The target was uL11, a protein of the large ribosomal subunit, here from Alphaproteobacteria.

Target sequence: MAVVSKESKKKVPVKTIRLKIGAGEATPKPPVGPALGQHGLNIQEFCKSFNAKTEHLEKGAPVKVLIDVYADRKFDFRVTKPVASYLLKKAAGVSKGSSSTGKGSPIATLSRAKLEEIASFKIDDMNAYDIASAARTLEGSARSLGIQIKD

The starting design was a minibinder of 72 residues, folded into three helices.

Starting sequence: MSIYELMIIMTIILARAKKEDPEVGEEFEDEFEDLVYRYYEEGLSEEESKRRLRRLMKRMLRFVIRQLRRRQ

Backbone model:
């Protein structure tokens, strides 16, 4: 069952469907089935292809998928990794207490000096005071994400 | 700055951008995740990835700062 063209970049999709699905866990159940069914797409073929494409990821890891739908009811898709949770787990070597993003306190550590390095970037239309003020605000956001800022 | 540190900083900025405007934040997130995917899966070099990520980071940071000014 060939539902994906080999080179679909030339076509203009009529719709792009955005879904968040656990890696290896696509099924015809909502939200996948209804979203694809509205456009007459082959739901089982998508689930099979998605699960195969995400086989190398941690099972259940939330990934975003963009499904381009074409006029002939064909589709292709691309998977983006859940960047924040995947990067935090990998880089921190944390595996401890959090194998999924919905549970633990994923810990990444960032030195304050590194966060403040954004003030040294030349950003058009911004002075150093504005960037330094933003850096302080971002410290709060980091802590809300479970990212430790160390001195 | 390592590419990992850059990505963490961008994740923080992105979270704030999404808080200020969920729709704009989702668009930034799509661009960010595309670049990360290109680095890990499509062999984009670390140096080119850093260059593109920094460019996106500046756009995100500019947006966040503008939103913070409007809230004063």

The site combined two kinds of surface. Target helices supplied a largely hydrophobic face, including V83, L87, L138 and L145, and the neighbouring strands presented the basic side chains R18, K64 and R78. Binder helix 1 lay along the hydrophobic face, helix 2 reached across to the strands, and helix 3 rested near the target's F121 and A134.

All structures and effects on binding described here came from computation, not experiment. Each mutant carried one replacement and was compared with the current lead, which at first was the starting design.

## Mutant 1: L68M

L68, on binder helix 3, lay against the target's A134 and T137. With the longer, more flexible methionine there, the binder was predicted to be comparable to the current lead, and the replacement was not kept.

M68 touched the same residues, and binder I9 picked up a contact with target I118. This small patch seemed equally well served by either hydrophobic side chain.

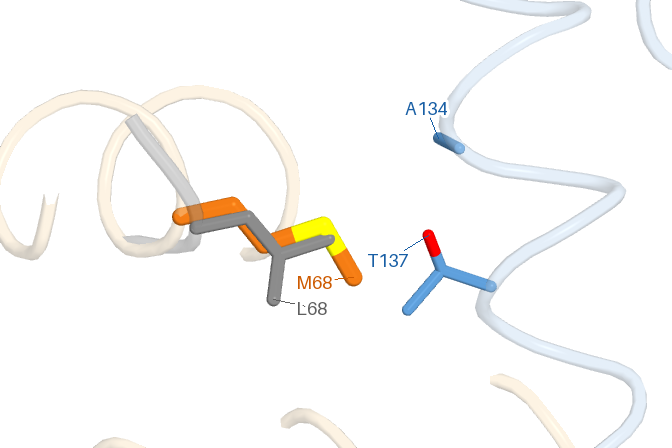
L68M beside target A134 and T137, with the old side chain in gray, the new one in orange and target residues in blue. The close-ups each come from a single predicted structure, whose polar contacts are dashed; only those that persist from model to model count as bonds in the text.

## Mutant 2: F32Y

F32, on helix 2, leaned on the target's V83, and tyrosine added a hydroxyl to its ring. The computed verdict was neutral, so the lead stayed as it was.

Y32 made no lasting contact with the target. Binder E33 also slipped off target T80, while binder V36 reached target L87. The ring's contact with V83 was probably minor, or its loss was offset nearby.

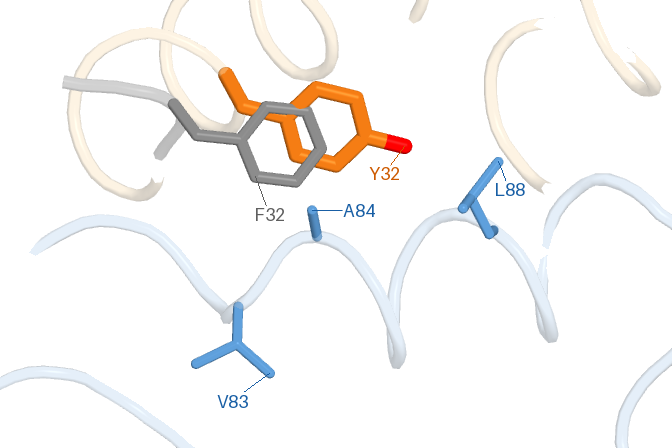
F32Y with target V83, A84 and L88.

## Mutant 3: I12Y

I12, in the middle of helix 1, sat among the target's L138, S141, A142 and I147. Set against the current lead, the tyrosine mutant came out far worse in the prediction and was dropped.

The complex could not be modelled with confidence, so there were no new contacts to read. Most likely a large, rigid ring with a polar tip did not fit a mostly hydrophobic hollow that had accommodated isoleucine.

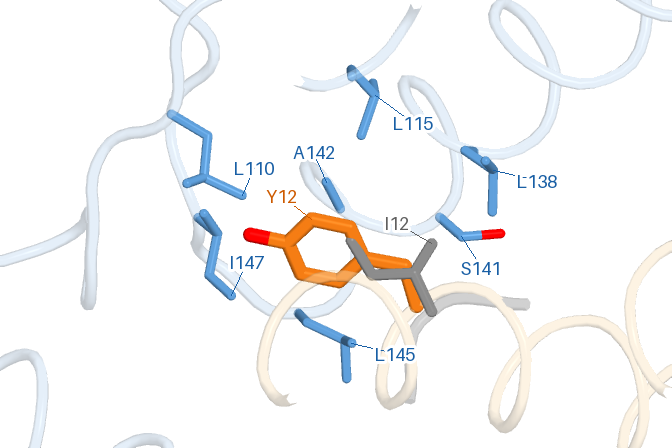
I12Y among target L138, S141, A142, I147 and their neighbours.

## Mutant 4: E33S

E33, on helix 2, formed a salt bridge with the target's K64, made a hydrogen bond to T80, and lay against T80 and V83. Introducing serine was predicted to reduce affinity sharply, and the lead was unchanged.

No reliable binding arrangement emerged. Serine is short and uncharged, so it presumably could not supply the reach or the negative charge that had tied helix 2 to K64.

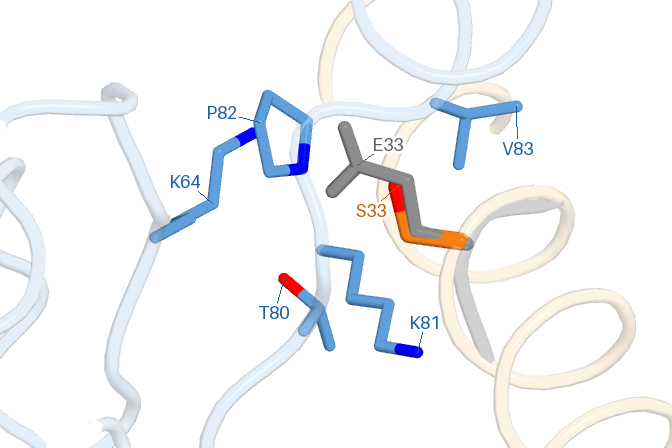
E33S laid onto the earlier design's pose, with target K64, T80 and V83.

## Mutant 5: Y40F

Y40, near the end of helix 2, rested on the target's L87. With phenylalanine there, the binder was predicted to be stronger than the current lead, and this mutant took its place.

F40 lay against target Y86 instead. Elsewhere, binder I8 gained a contact with L87, and binder R66 with target M126. Removing the hydroxyl may have let the ring settle beside Y86 without a polar group to satisfy. Every later mutant carried Y40F.

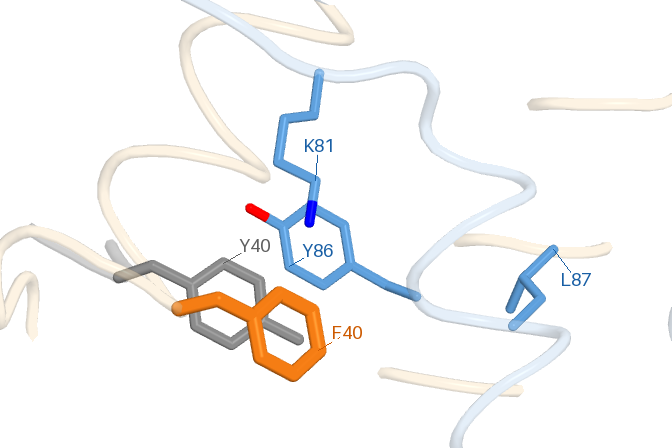
Y40F with target K81, Y86 and L87.

## Mutant 6: E5S

E5, early in helix 1, lay against the target's L110 and K114 and formed a salt bridge with the lysine. The computed verdict on serine was a large loss, and it was discarded.

S5 only grazed K114. The binder also lost the contacts of Y4 with target K90 and I8 with target L87, along with a salt bridge from E26 to target R18. Glutamate appeared to do two jobs here, with its carbon chain covering hydrophobic surface and its tip pairing with a positive charge.

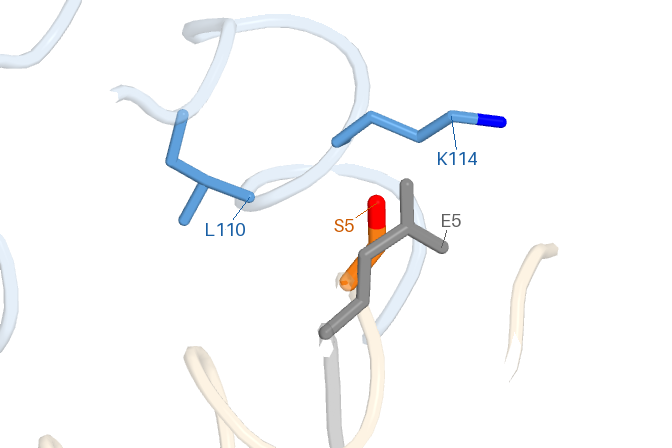
E5S with target L110 and K114.

## Mutant 7: D34V

D34, on helix 2, formed a salt bridge with the target's R78. Next to the current lead, the valine mutant was modelled as worse and was not carried forward.

V34 found no stable partner. Binder R16 and F40 gained contacts, but Y4, I8 and E26 each gave one up. The simplest reading was that a small hydrophobic side chain offered nothing to an arginine that had been paired with an acid.

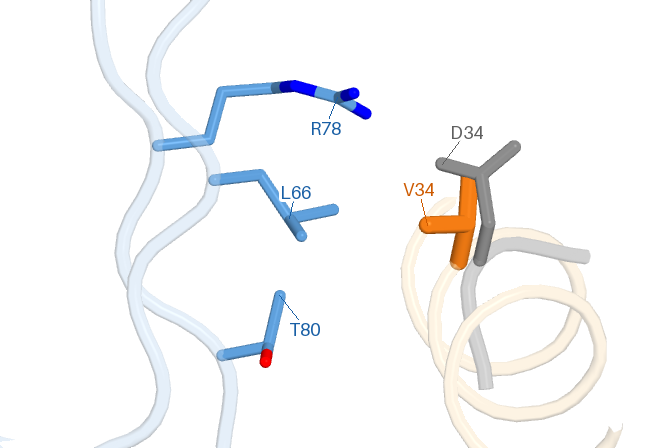
D34V with target L66, R78 and T80.

## Mutant 8: M7Y

In the current lead, M7 of helix 1 touched the target's V83 and L87. Putting tyrosine there was expected to lower affinity, so methionine stayed.

Y7 kept L87 but lost V83. Among other shifts, the hydrogen bond from binder E41 to target Y86 disappeared. A flexible methionine could probably mould itself to this surface in a way that a flat ring could not.

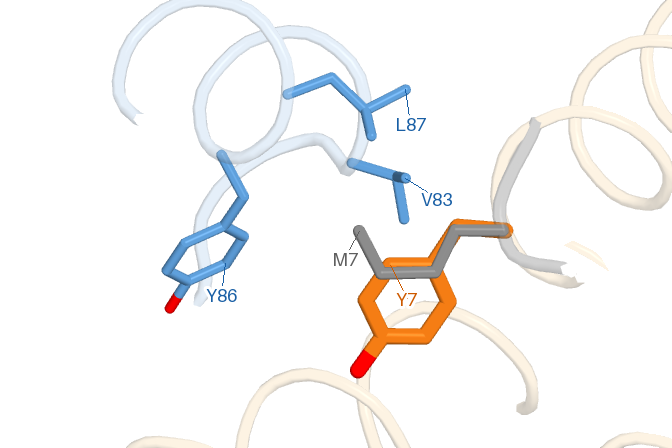
M7Y with target V83, Y86 and L87.

## Mutant 9: E33K

In the current lead, binder E33 still paired with the target's K64 and lay against T80. With its charge reversed by lysine, the binder was predicted to be far weaker, and the replacement was rejected.

As with serine, no trustworthy model of the complex resulted. Lysine is long, so length alone was apparently not enough. Both replacements removed the negative charge facing K64, which was the likeliest shared cause, and lysine may have added repulsion.

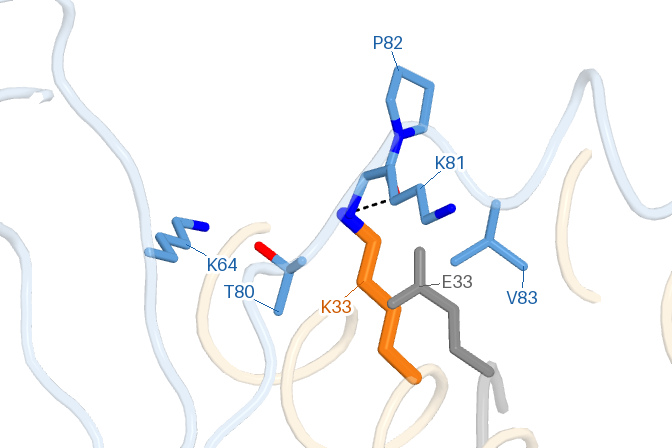
E33K with target K64, T80 and V83.

## Mutant 10: T11E

T11, on helix 1, made only glancing contact with the target's V83, L87, L145 and I147. The computed verdict on glutamate was a loss, and the lead held.

E11 brushed target A84, S85, L88 and L145 without forming a salt bridge, and binder M7 lost its contact with L87. Placing an unpaired charge in such hydrophobic surroundings was probably costly, even though threonine had touched them so lightly.

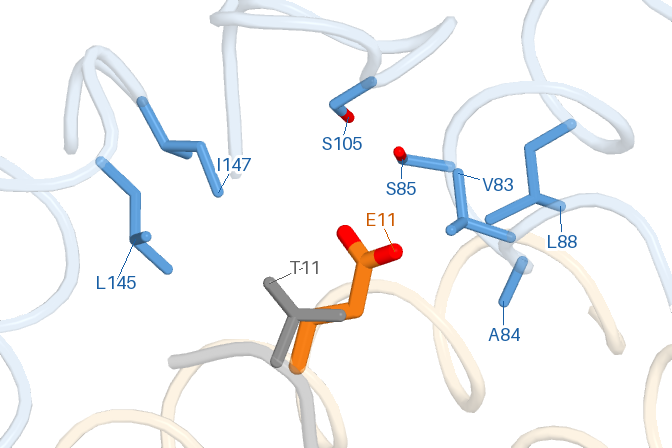
T11E with target V83, A84, S85, L88, L145 and I147.

## Mutant 11: M1V

M1, just ahead of binder helix 1, lay against the target's E117. Compared with the current lead, the valine mutant was computed to be far worse and was set aside.

V1 only skimmed K114 and E117. On helix 3, binder I65 lost target I131 and R66 lost target M126. Valine may simply have been too short, though the contacts did not fully explain so large an effect from a terminal residue.

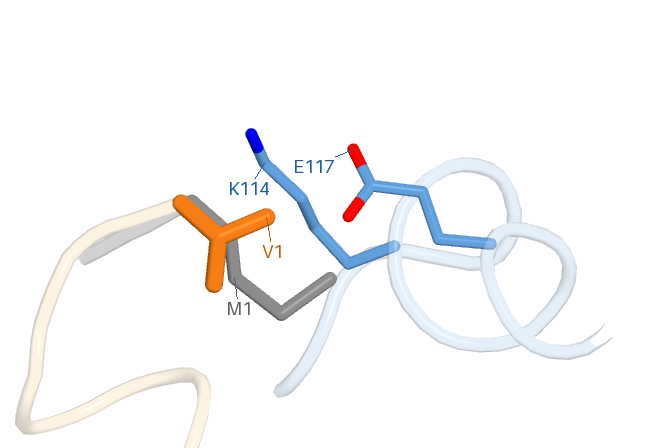
M1V with target K114 and E117.

## Mutant 12: M57L

M57, on helix 3, rested on the target's F121. Substituting leucine was predicted to cut affinity severely, and it was not adopted.

L57 still touched F121, so the local contacts did not account for the result. Farther away, binder Y4, I8 and V36 lost their contacts with target K90, L87 and V83, respectively. The branched side chain may have altered how the binder's helices sat on the target.

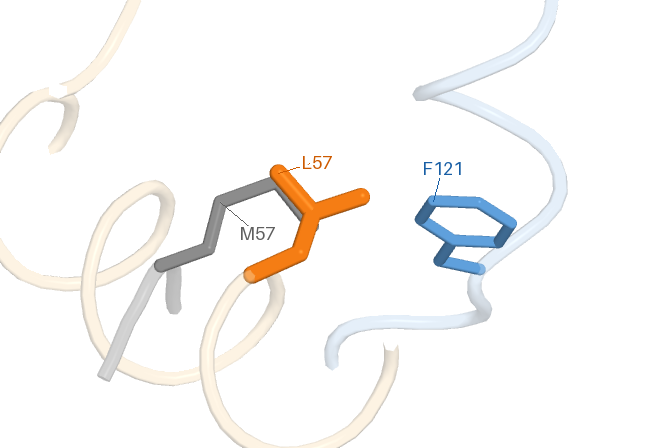
M57L with target F121.

## Mutant 13: I12A

Binder I12 still occupied the hollow formed by the target's L138, S141, A142 and I147. With alanine there, the binder was predicted to be much weaker than the current lead, which was retained.

Of those residues, A12 reached only A142, and binder I8 lost target L87. Alanine presumably left the hollow underfilled. Together with the tyrosine result, this suggested a pocket that was selective for size and shape.

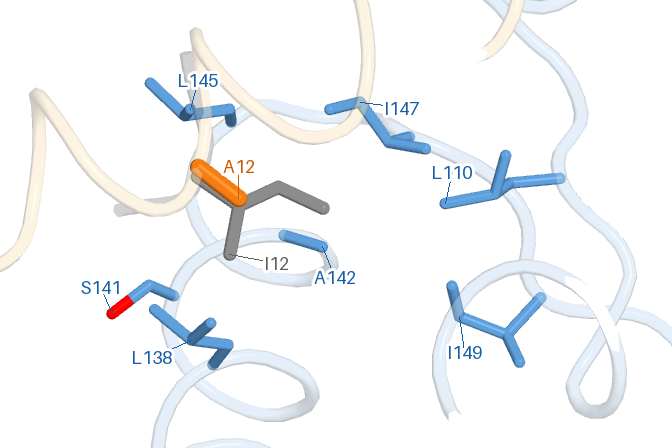
I12A among target L138, S141, A142, I147 and their neighbours.

## Mutant 14: D30W

D30, on helix 2, formed salt bridges with the target's R18 and K64 and touched L66. The computed verdict on tryptophan was a gain, and this mutant became the current lead, carrying Y40F+D30W.

W30 spread across target R18, K20, K64 and L66. Binder E26 switched its salt bridge from R18 to K20, and binder E27 took up R18. Arginine and lysine have long carbon chains on which an aromatic ring can lie. Tryptophan probably exploited that surface while neighbouring acids, including E29 and E33 at K64, looked after the charges.

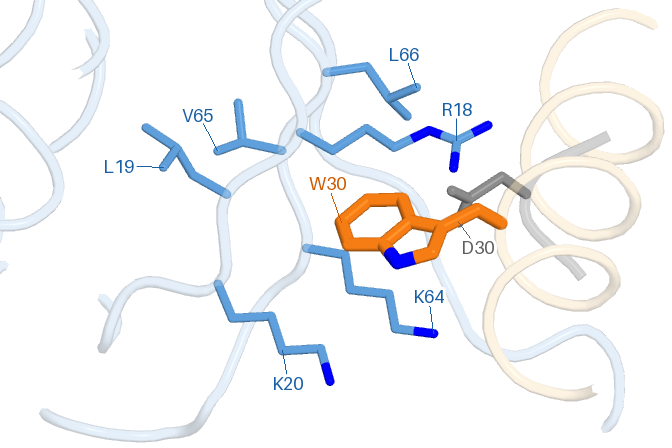
D30W with target R18, K20, K64 and L66.

## Mutant 15: R16E

R16, on helix 1, lay against the target's T137. Relative to the current lead, the glutamate mutant was modelled as equivalent, and arginine was kept.

E16 touched T137 and L138 and made a hydrogen bond to S141, yet these extra contacts brought no clear predicted benefit. With no charged partner in contact, the sign of this residue's charge seemed to matter little.

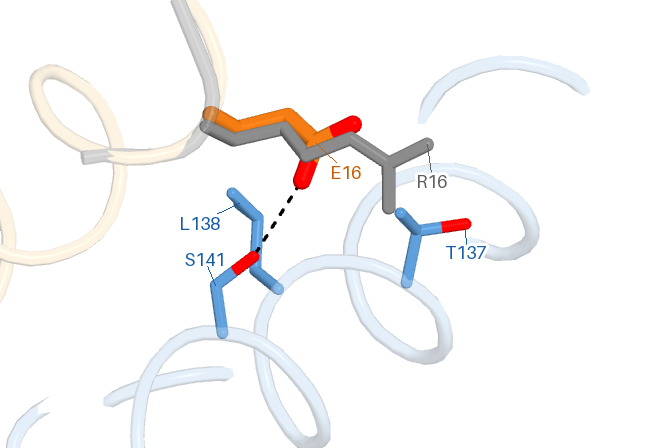
R16E with target T137, L138 and S141.

## Mutant 16: K19R

Binder K19, on helix 1, had no consistent contact with the target. Exchanging it for arginine was predicted to leave affinity about the same, and the lead did not change.

R19 did not engage the target either, as was reasonable for a conservative replacement just outside the interface.

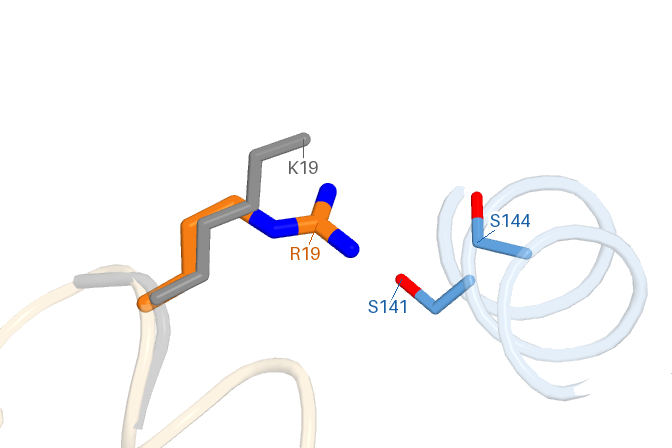
K19R with target S141 and S144.

## What the predictions favor

The best design overall was Y40F+D30W, which was predicted to bind far better than the starting design.

Final sequence: MSIYELMIIMTIILARAKKEDPEVGEEFEWEFEDLVYRYFEEGLSEEESKRRLRRLMKRMLRFVIRQLRRRQ

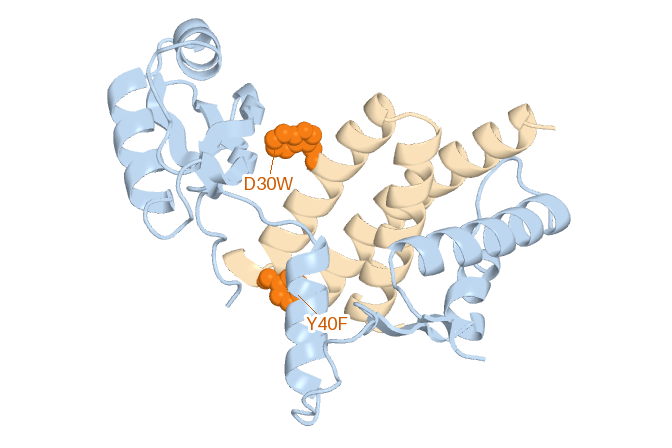
The whole final complex, with the target in pale blue, the binder in pale orange and the side chains that differ from the start as orange spheres.

On the hydrophobic face, the predictions favored a close fit. Binder position 12 did best with isoleucine in the hollow by target L138, A142 and I147, and both a much smaller and a much larger side chain fared badly. Methionine was preferred at binder positions 1, 7 and 57, although each was compared with only one alternative. Binder I8, I9, L61 and I65 added to the modelled packing but were never varied.

At the target's basic residues, the predictions favored acids at binder positions 5, 33 and 34, facing K114, K64 and R78, respectively. Position 30 showed that not every salt bridge needed keeping, since a broad aromatic ring did better there when other acids remained close by. Position 40 favored phenylalanine against target Y86, while positions 16, 19, 32 and 68 tolerated the replacements tried.

The changes to avoid, on these predictions, were removing or reversing the charges at binder positions 5, 33 and 34, placing an acid in the hydrophobic surroundings of position 11, and overfilling or emptying the pocket at position 12.